A site that mixes oily side chains with charges of both signs poses a chemical problem: a binder has to cover the former without stranding the latter away from water or a polar partner. Here a nanobody faces such a site on an SCP2 domain-containing protein from Alcaligenaceae. Every structure and verdict below comes from computation, and none from measurement.

Target sequence: MIDMLWRETLMLKVNTDERLVWRGRHLSTSFLLQVDQAEYVIQISAGRIATVKKGPFPIADWVFALRASEAAWLEFLKPLPKPGFHDVMAMLKLKQLKMEGDLYPLMSHLLYFKDVLASVRRCEVAV

Starting nanobody: QVQLVESGGGLVQAGGSLRLSCAASGFIFRIDAMAWYRQAPGKQRELVAAIFRDGRLYYADFVKGRFTISRGNAKNTVYLQMNSLSVEDTAVYYCATITTDRYGESTMYWGQGTQVTVSS

Predicted starting complex, target first:
Amino acid sequence: MIDMLWRETLMLKVNTDERLVWRGRHLSTSFLLQVDQAEYVIQISAGRIATVKKGPFPIADWVFALRASEAAWLEFLKPLPKPGFHDVMAMLKLKQLKMEGDLYPLMSHLLYFKDVLASVRRCEVAV
Amino acid sequence: QVQLVESGGGLVQAGGSLRLSCAASGFIFRIDAMAWYRQAPGKQRELVAAIFRDGRLYYADFVKGRFTISRGNAKNTVYLQMNSLSVEDTAVYYCATITTDRYGESTMYWGQGTQVTVSS
Repeated sequence: MIDMLWRETLMLKVNTDERLVWRGRHLSTSFLLQVDQAEYVIQISAGRIATVKKGPFPIADWVFALRASEAAWLEFLKPLPKPGFHDVMAMLKLKQLKMEGDLYPLMSHLLYFKDVLASVRRCEVAV
Repeated sequence: QVQLVESGGGLVQAGGSLRLSCAASGFIFRIDAMAWYRQAPGKQRELVAAIFRDGRLYYADFVKGRFTISRGNAKNTVYLQMNSLSVEDTAVYYCATITTDRYGESTMYWGQGTQVTVSS
């Protein structure tokens, strides 16, 4: 389920990737990630995922938002996504994702965010 | 506050086995994931295995079927059964949890680690 990826797997993967954390070491921000009707606020502190909180949120308290359908996120999360779903900028160009709010933290650390969001690809093995 | 205590580390000869345990305690509303990481001297800490609340499992590729993660009956304890150990498995092994509070906020907590040393 995609909920487990954003709430749990993201923290497991990002917070011990020393190179990724280092690239985000000057970045502390918050953002909304929306999957259809489900909303998640992700807090980043010096490049680490500090918390993830699932909505609903009666008060909007994030710096920027990335909004897409479950289908769009599921394609993005494949090991080899289709062209146009490989990263959030490609999805924006195809109008499969919307970006809202103060985008400066996102754009100033774009490669960091691309790798953070992609970190959950290939994260499940049934035993 | 959540505290994690690892145990079961030690010295073992190559080809041997160890079973690591981790117990979570403190104010815990819900545990959504428990995981084992390891860090060898001079290397980056890496995810070894995870078990999720819904029973899904994750293993790193280097495990190659040698390790098994499992959860205790009380659901606040996680184990790592490590078989066919080699010198490359020598590291400090860390337990981690993802807990979620009653407001839906998920946070990651770490144990202090247990040393595993594999000798030839």

Residues are numbered sequentially along each chain, without an antibody numbering scheme. Each variant is compared with the working design, the best so far. Initially this is the starting nanobody, which has no reliable modelled position on the target.

What does T100W do in the binder's CDR3 loop?

Prediction: The swap is computed to be unfavorable. A small polar side chain becomes a large aromatic one, but neither version can be placed reliably, so contacts offer no explanation.

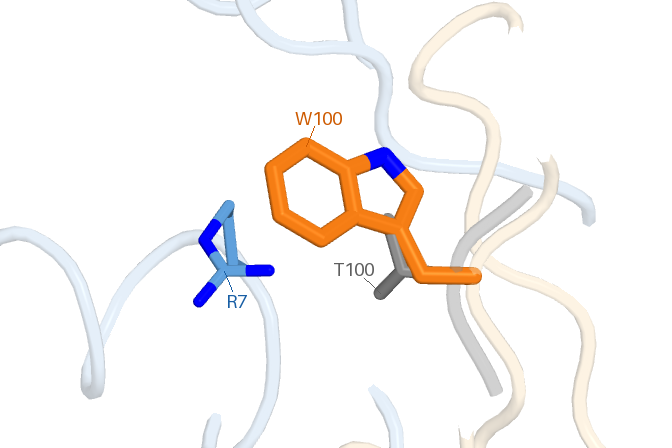
T100W with target Arg7; in close-ups the old side chain is gray, the new one orange and target residues blue. Only one of the repeated predictions is pictured each time, with dashes for its possible hydrogen bonds; the description keeps to bonds found in a majority of the models.

How do Y103D, G104E and S106V fare together in CDR3?

Prediction: This combination is computed to be unfavorable. It adds two negative charges and removes a flexible glycine, while the binder's position stays uncertain. No single swap can be blamed.

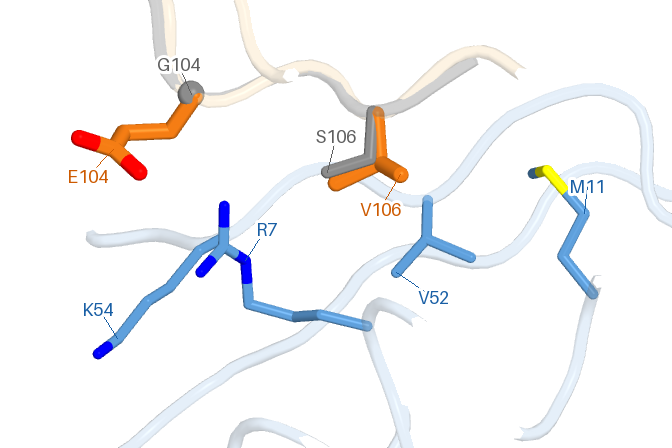
S106V and G104E with target Arg7, Met11, Val52 and Lys54.

What about T100Q in CDR3?

Prediction: Glutamine, like tryptophan, is computed to be unfavorable. There is still no dependable model of the complex to say why, and the binder keeps Thr100.

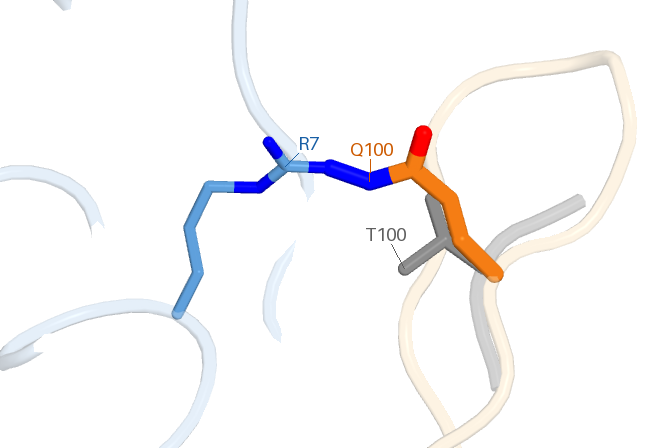
T100Q with target Arg7.

What follows from R30D in CDR1 with D54L and L57Y in CDR2?

Prediction: Together they are computed to be unfavorable. One charge is reversed, another is removed and an aromatic ring is added, yet no clear docking arrangement emerges to interpret.

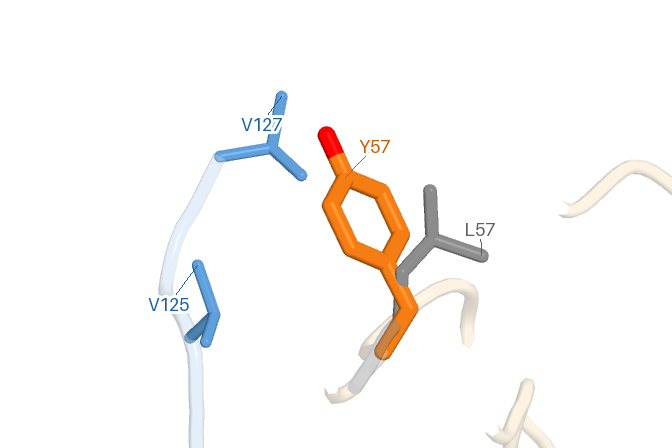
L57Y with target Val125 and Val127.

What is the effect of I98V in CDR3?

Prediction: It is computed to be favorable, and Val98 enters the working design. The binder now takes a well-defined position, with Val98 resting against target Glu8, Met11 and Leu12. Valine keeps isoleucine's branched, oily character with one carbon fewer, which may let the loop sit closer to this helix.

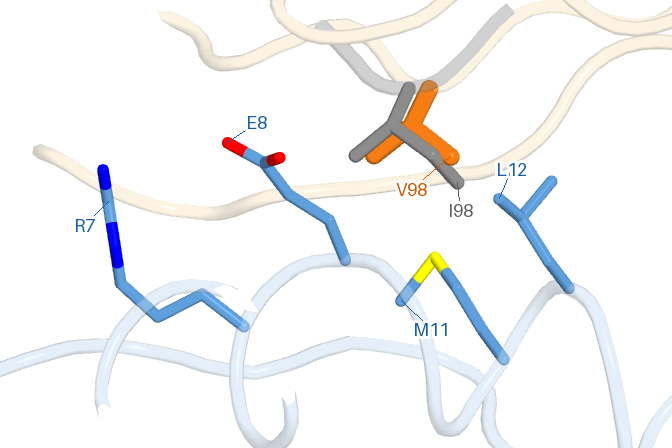
I98V with target Arg7, Glu8, Met11 and Leu12.

How does the working design respond to G104D in CDR3?

Prediction: The change is computed to be unfavorable. Binder Gly104 only grazes target Val52, Lys53 and Lys54, and with aspartate the complex becomes uncertain. An acid near lysines looks sensible, but neighboring opposite charges are not enough in this design.

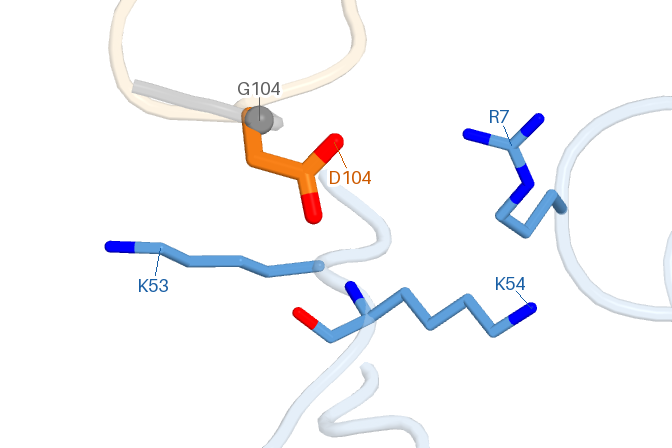
G104D laid onto the earlier design's pose, with target Arg7, Lys53 and Lys54.

What happens with T107S in CDR3?

Prediction: This small swap is computed to be strongly unfavorable. Binder Thr107 lies against Thr51 on a target strand, whereas the serine variant cannot be placed reliably. Threonine's extra methyl group may support the loop in this particular sequence.

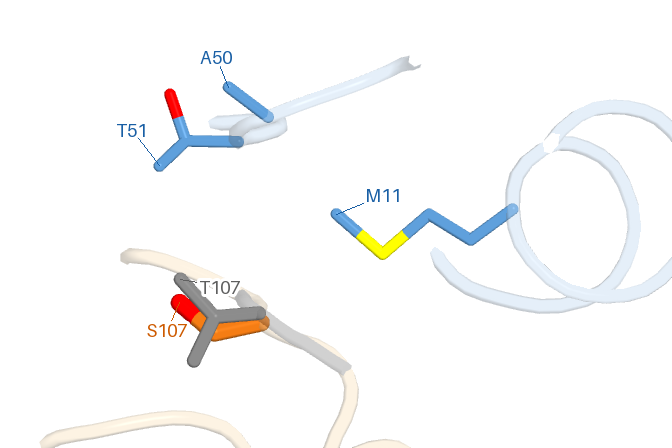
T107S with target Met11, Ala50 and Thr51.

And if R56T in CDR2 accompanies T107S?

Prediction: The pair is computed to be favorable, and both swaps carry forward. Binder Arg56 lies against target Met1, Met4 and Val125, while Thr56 keeps only Met4. Binder Ser107 trades threonine's packing for glancing contact with target Met11, Ala50 and Thr51.

Only R56T separates this variant from the previous one, so it accounts for the turnaround when Ser107 is present. A short, neutral side chain may suit those oily neighbors better than a long, charged one.

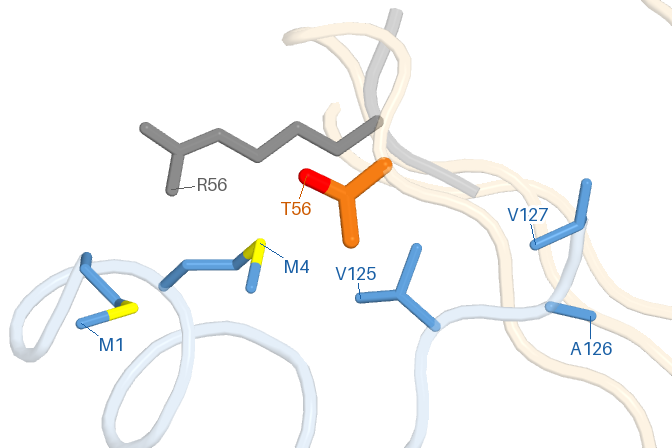
R56T with target Met1, Met4, Val125, Ala126 and Val127.

What does G104D do in this background?

Prediction: Here it is computed to be strongly unfavorable. Binder Gly104 now shares a backbone hydrogen bond with target Lys54, and the aspartate variant has no dependable placement. Glycine's flexibility may help this version of the loop reach the strand.

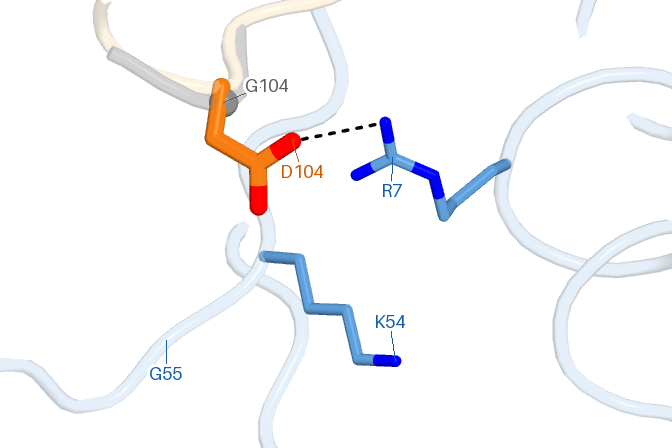
G104D with target Arg7, Lys54 and Gly55.

How does Y103N fare in CDR3?

Prediction: Asparagine is computed to be favorable and joins the working design. Both old and new residues merely brush target Lys53, so local contacts do not explain the gain. Elsewhere, binder framework residue Gln44 gains a hydrogen bond to the backbone of target Glu18, suggesting a shift in how the nanobody sits.

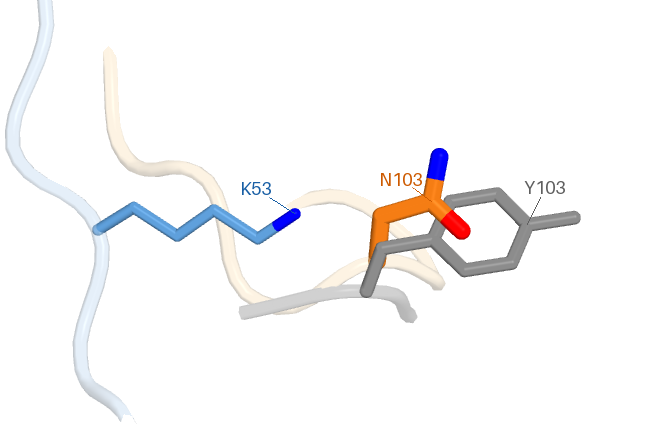
Y103N with target Lys53.

What comes of D32N in CDR1 with T56N and L57I in CDR2?

Prediction: The set is computed to be strongly unfavorable. Binder Asn32 hydrogen-bonds to target Glu8, removing Asp32's like-charge pairing, and binder Glu105 gains a hydrogen bond to target Thr51. However, binder Asn56 only skims target Met4, and Ile57 loses leucine's faint contact with target Glu124, Val125 and Ala126.

Also gone are binder Val98's packing with target Met11 and binder Gln44's bond to target Glu18. These losses may outweigh the new bonds, though the swaps cannot be judged separately.

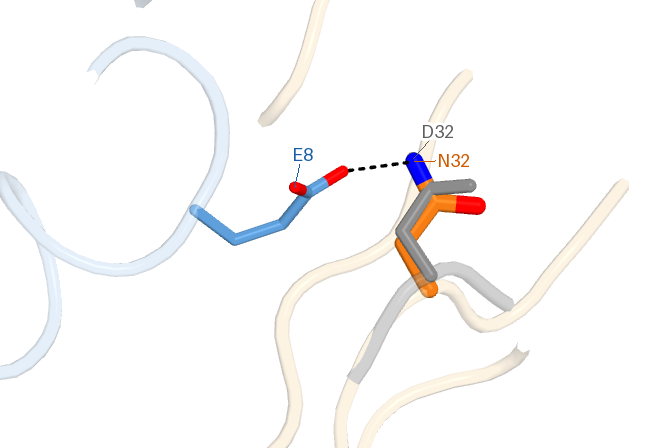
D32N with target Glu8.

What is the outcome of S106Y in CDR3?

Prediction: Tyrosine is computed to be strongly unfavorable. Binder Ser106 pairs backbone to backbone with target Val52, and the variant loses any clear position. Tyrosine has the same backbone groups, so the likely difficulty is fitting its ring beside the strand.

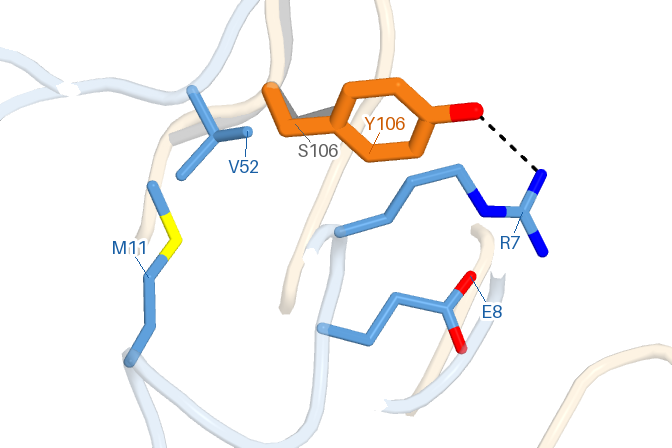
S106Y with target Arg7, Glu8, Met11 and Val52.

How do D32V in CDR1 and T56W in CDR2 work together?

Prediction: They are computed to be strongly unfavorable. In the working design, Asp32 sits against target Glu8 despite their like charges, and Thr56 meets target Met4. With the more hydrophobic pair, no trustworthy complex emerges. Tryptophan may be too bulky or valine a poor neighbor for the acid, but neither is tested alone.

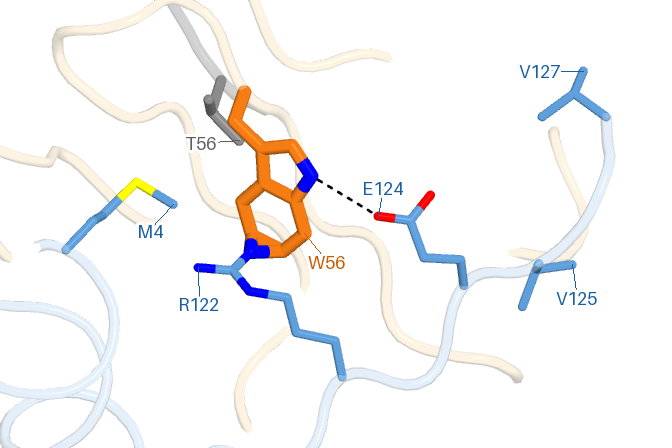
T56W with target Met4, Arg122, Glu124, Val125 and Val127.

What if T56R and V98I restore two starting residues?

Prediction: The reversal is computed to be strongly unfavorable. Binder Thr56 contacts target Met4, and binder Val98 contacts target Glu8, Met11 and Leu12; with the longer side chains, the binder's position is uncertain. This agrees with the earlier results at both positions without showing which matters more.

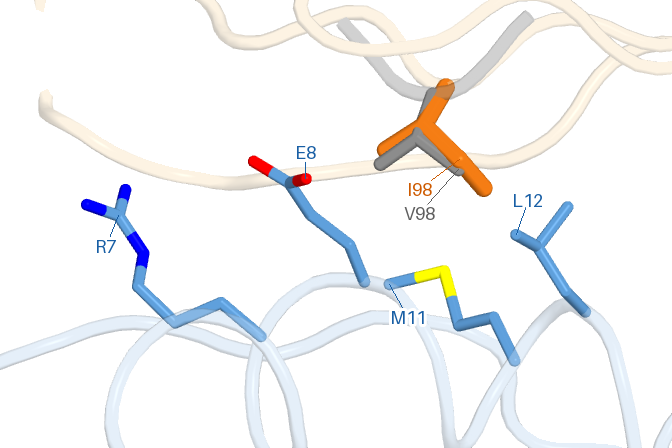
V98I with target Arg7, Glu8, Met11 and Leu12.

What results from Y58F in CDR2 with T99I and G104D in CDR3?

Prediction: The trio is computed to be favorable, and all three swaps are kept. In the preceding working design, Gly104 only brushes target Arg7, Val52, Lys53 and Lys54. Binder Asp104 forms a salt bridge and a backbone hydrogen bond with target Arg7, and both leans on target Lys54 and pairs with its backbone. Binder Phe58, like tyrosine, just grazes target Lys13 and Glu124, while binder position 99 makes no consistent contact before or after.

Elsewhere, binder Ala33 gains packing and a backbone hydrogen bond with target Glu8. Binder Gln44 moves its bond from the backbone of target Glu18 to that of Thr16, and binder Thr56 loses its packing with target Met4. Since G104D alone is unfavorable in two earlier backgrounds, its companions or the inherited Asn103 may help position it.

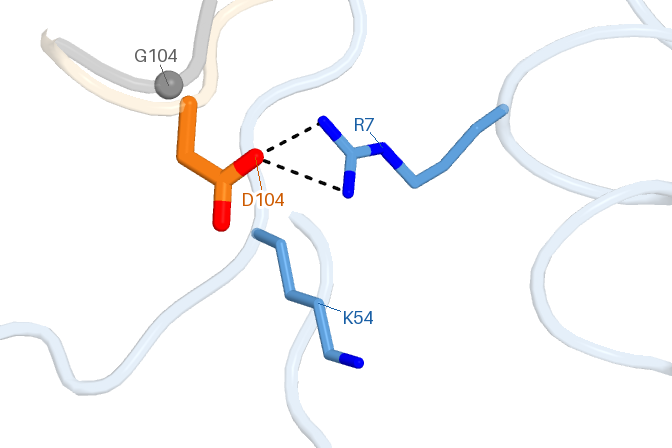
G104D with target Arg7 and Lys54.

This variant is the best overall, computed to be far more favorable than the start, and its interface is predicted with confidence. It carries R56T, Y58F, I98V, T99I, Y103N, G104D and T107S.

Final nanobody: QVQLVESGGGLVQAGGSLRLSCAASGFIFRIDAMAWYRQAPGKQRELVAAIFRDGTLFYADFVKGRFTISRGNAKNTVYLQMNSLSVEDTAVYYCATVITDRNDESSMYWGQGTQVTVSS

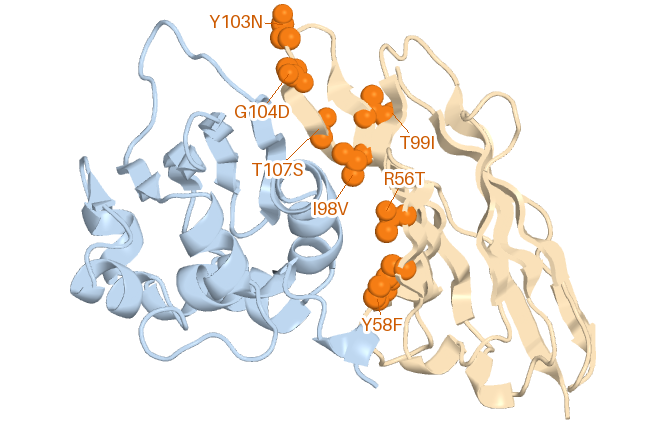
The whole final complex, with the target pale blue, the binder pale orange and side chains that differ from the start as orange spheres.

The predictions favor a binder that covers the target's helical face with well-fitted hydrophobic groups. Compact Val98 has the clearest support, lying against target Glu8, Met11 and Leu12. Binder Phe52 and Met108 also meet target Leu12, while framework Tyr37, Arg45 and Trp110 gather around target Thr16. Binder Arg53 supplies a positive partner for target Asp3 and Glu8. Apart from Val98, these roles rest on modelled contacts alone.

Along the target strand, the predictions favor backbone pairing through binder positions 104 and 106. That means a small serine at 106 and, only in a suitable surrounding sequence, an aspartate at 104 to meet target Arg7. They also favor asparagine over tyrosine at binder position 103, and threonine over arginine at 56 when 107 is serine. They argue against extra bulk at 98 or 106, and against combinations that ease a like-charge pairing or add hydrogen bonds while giving up packing on the helix.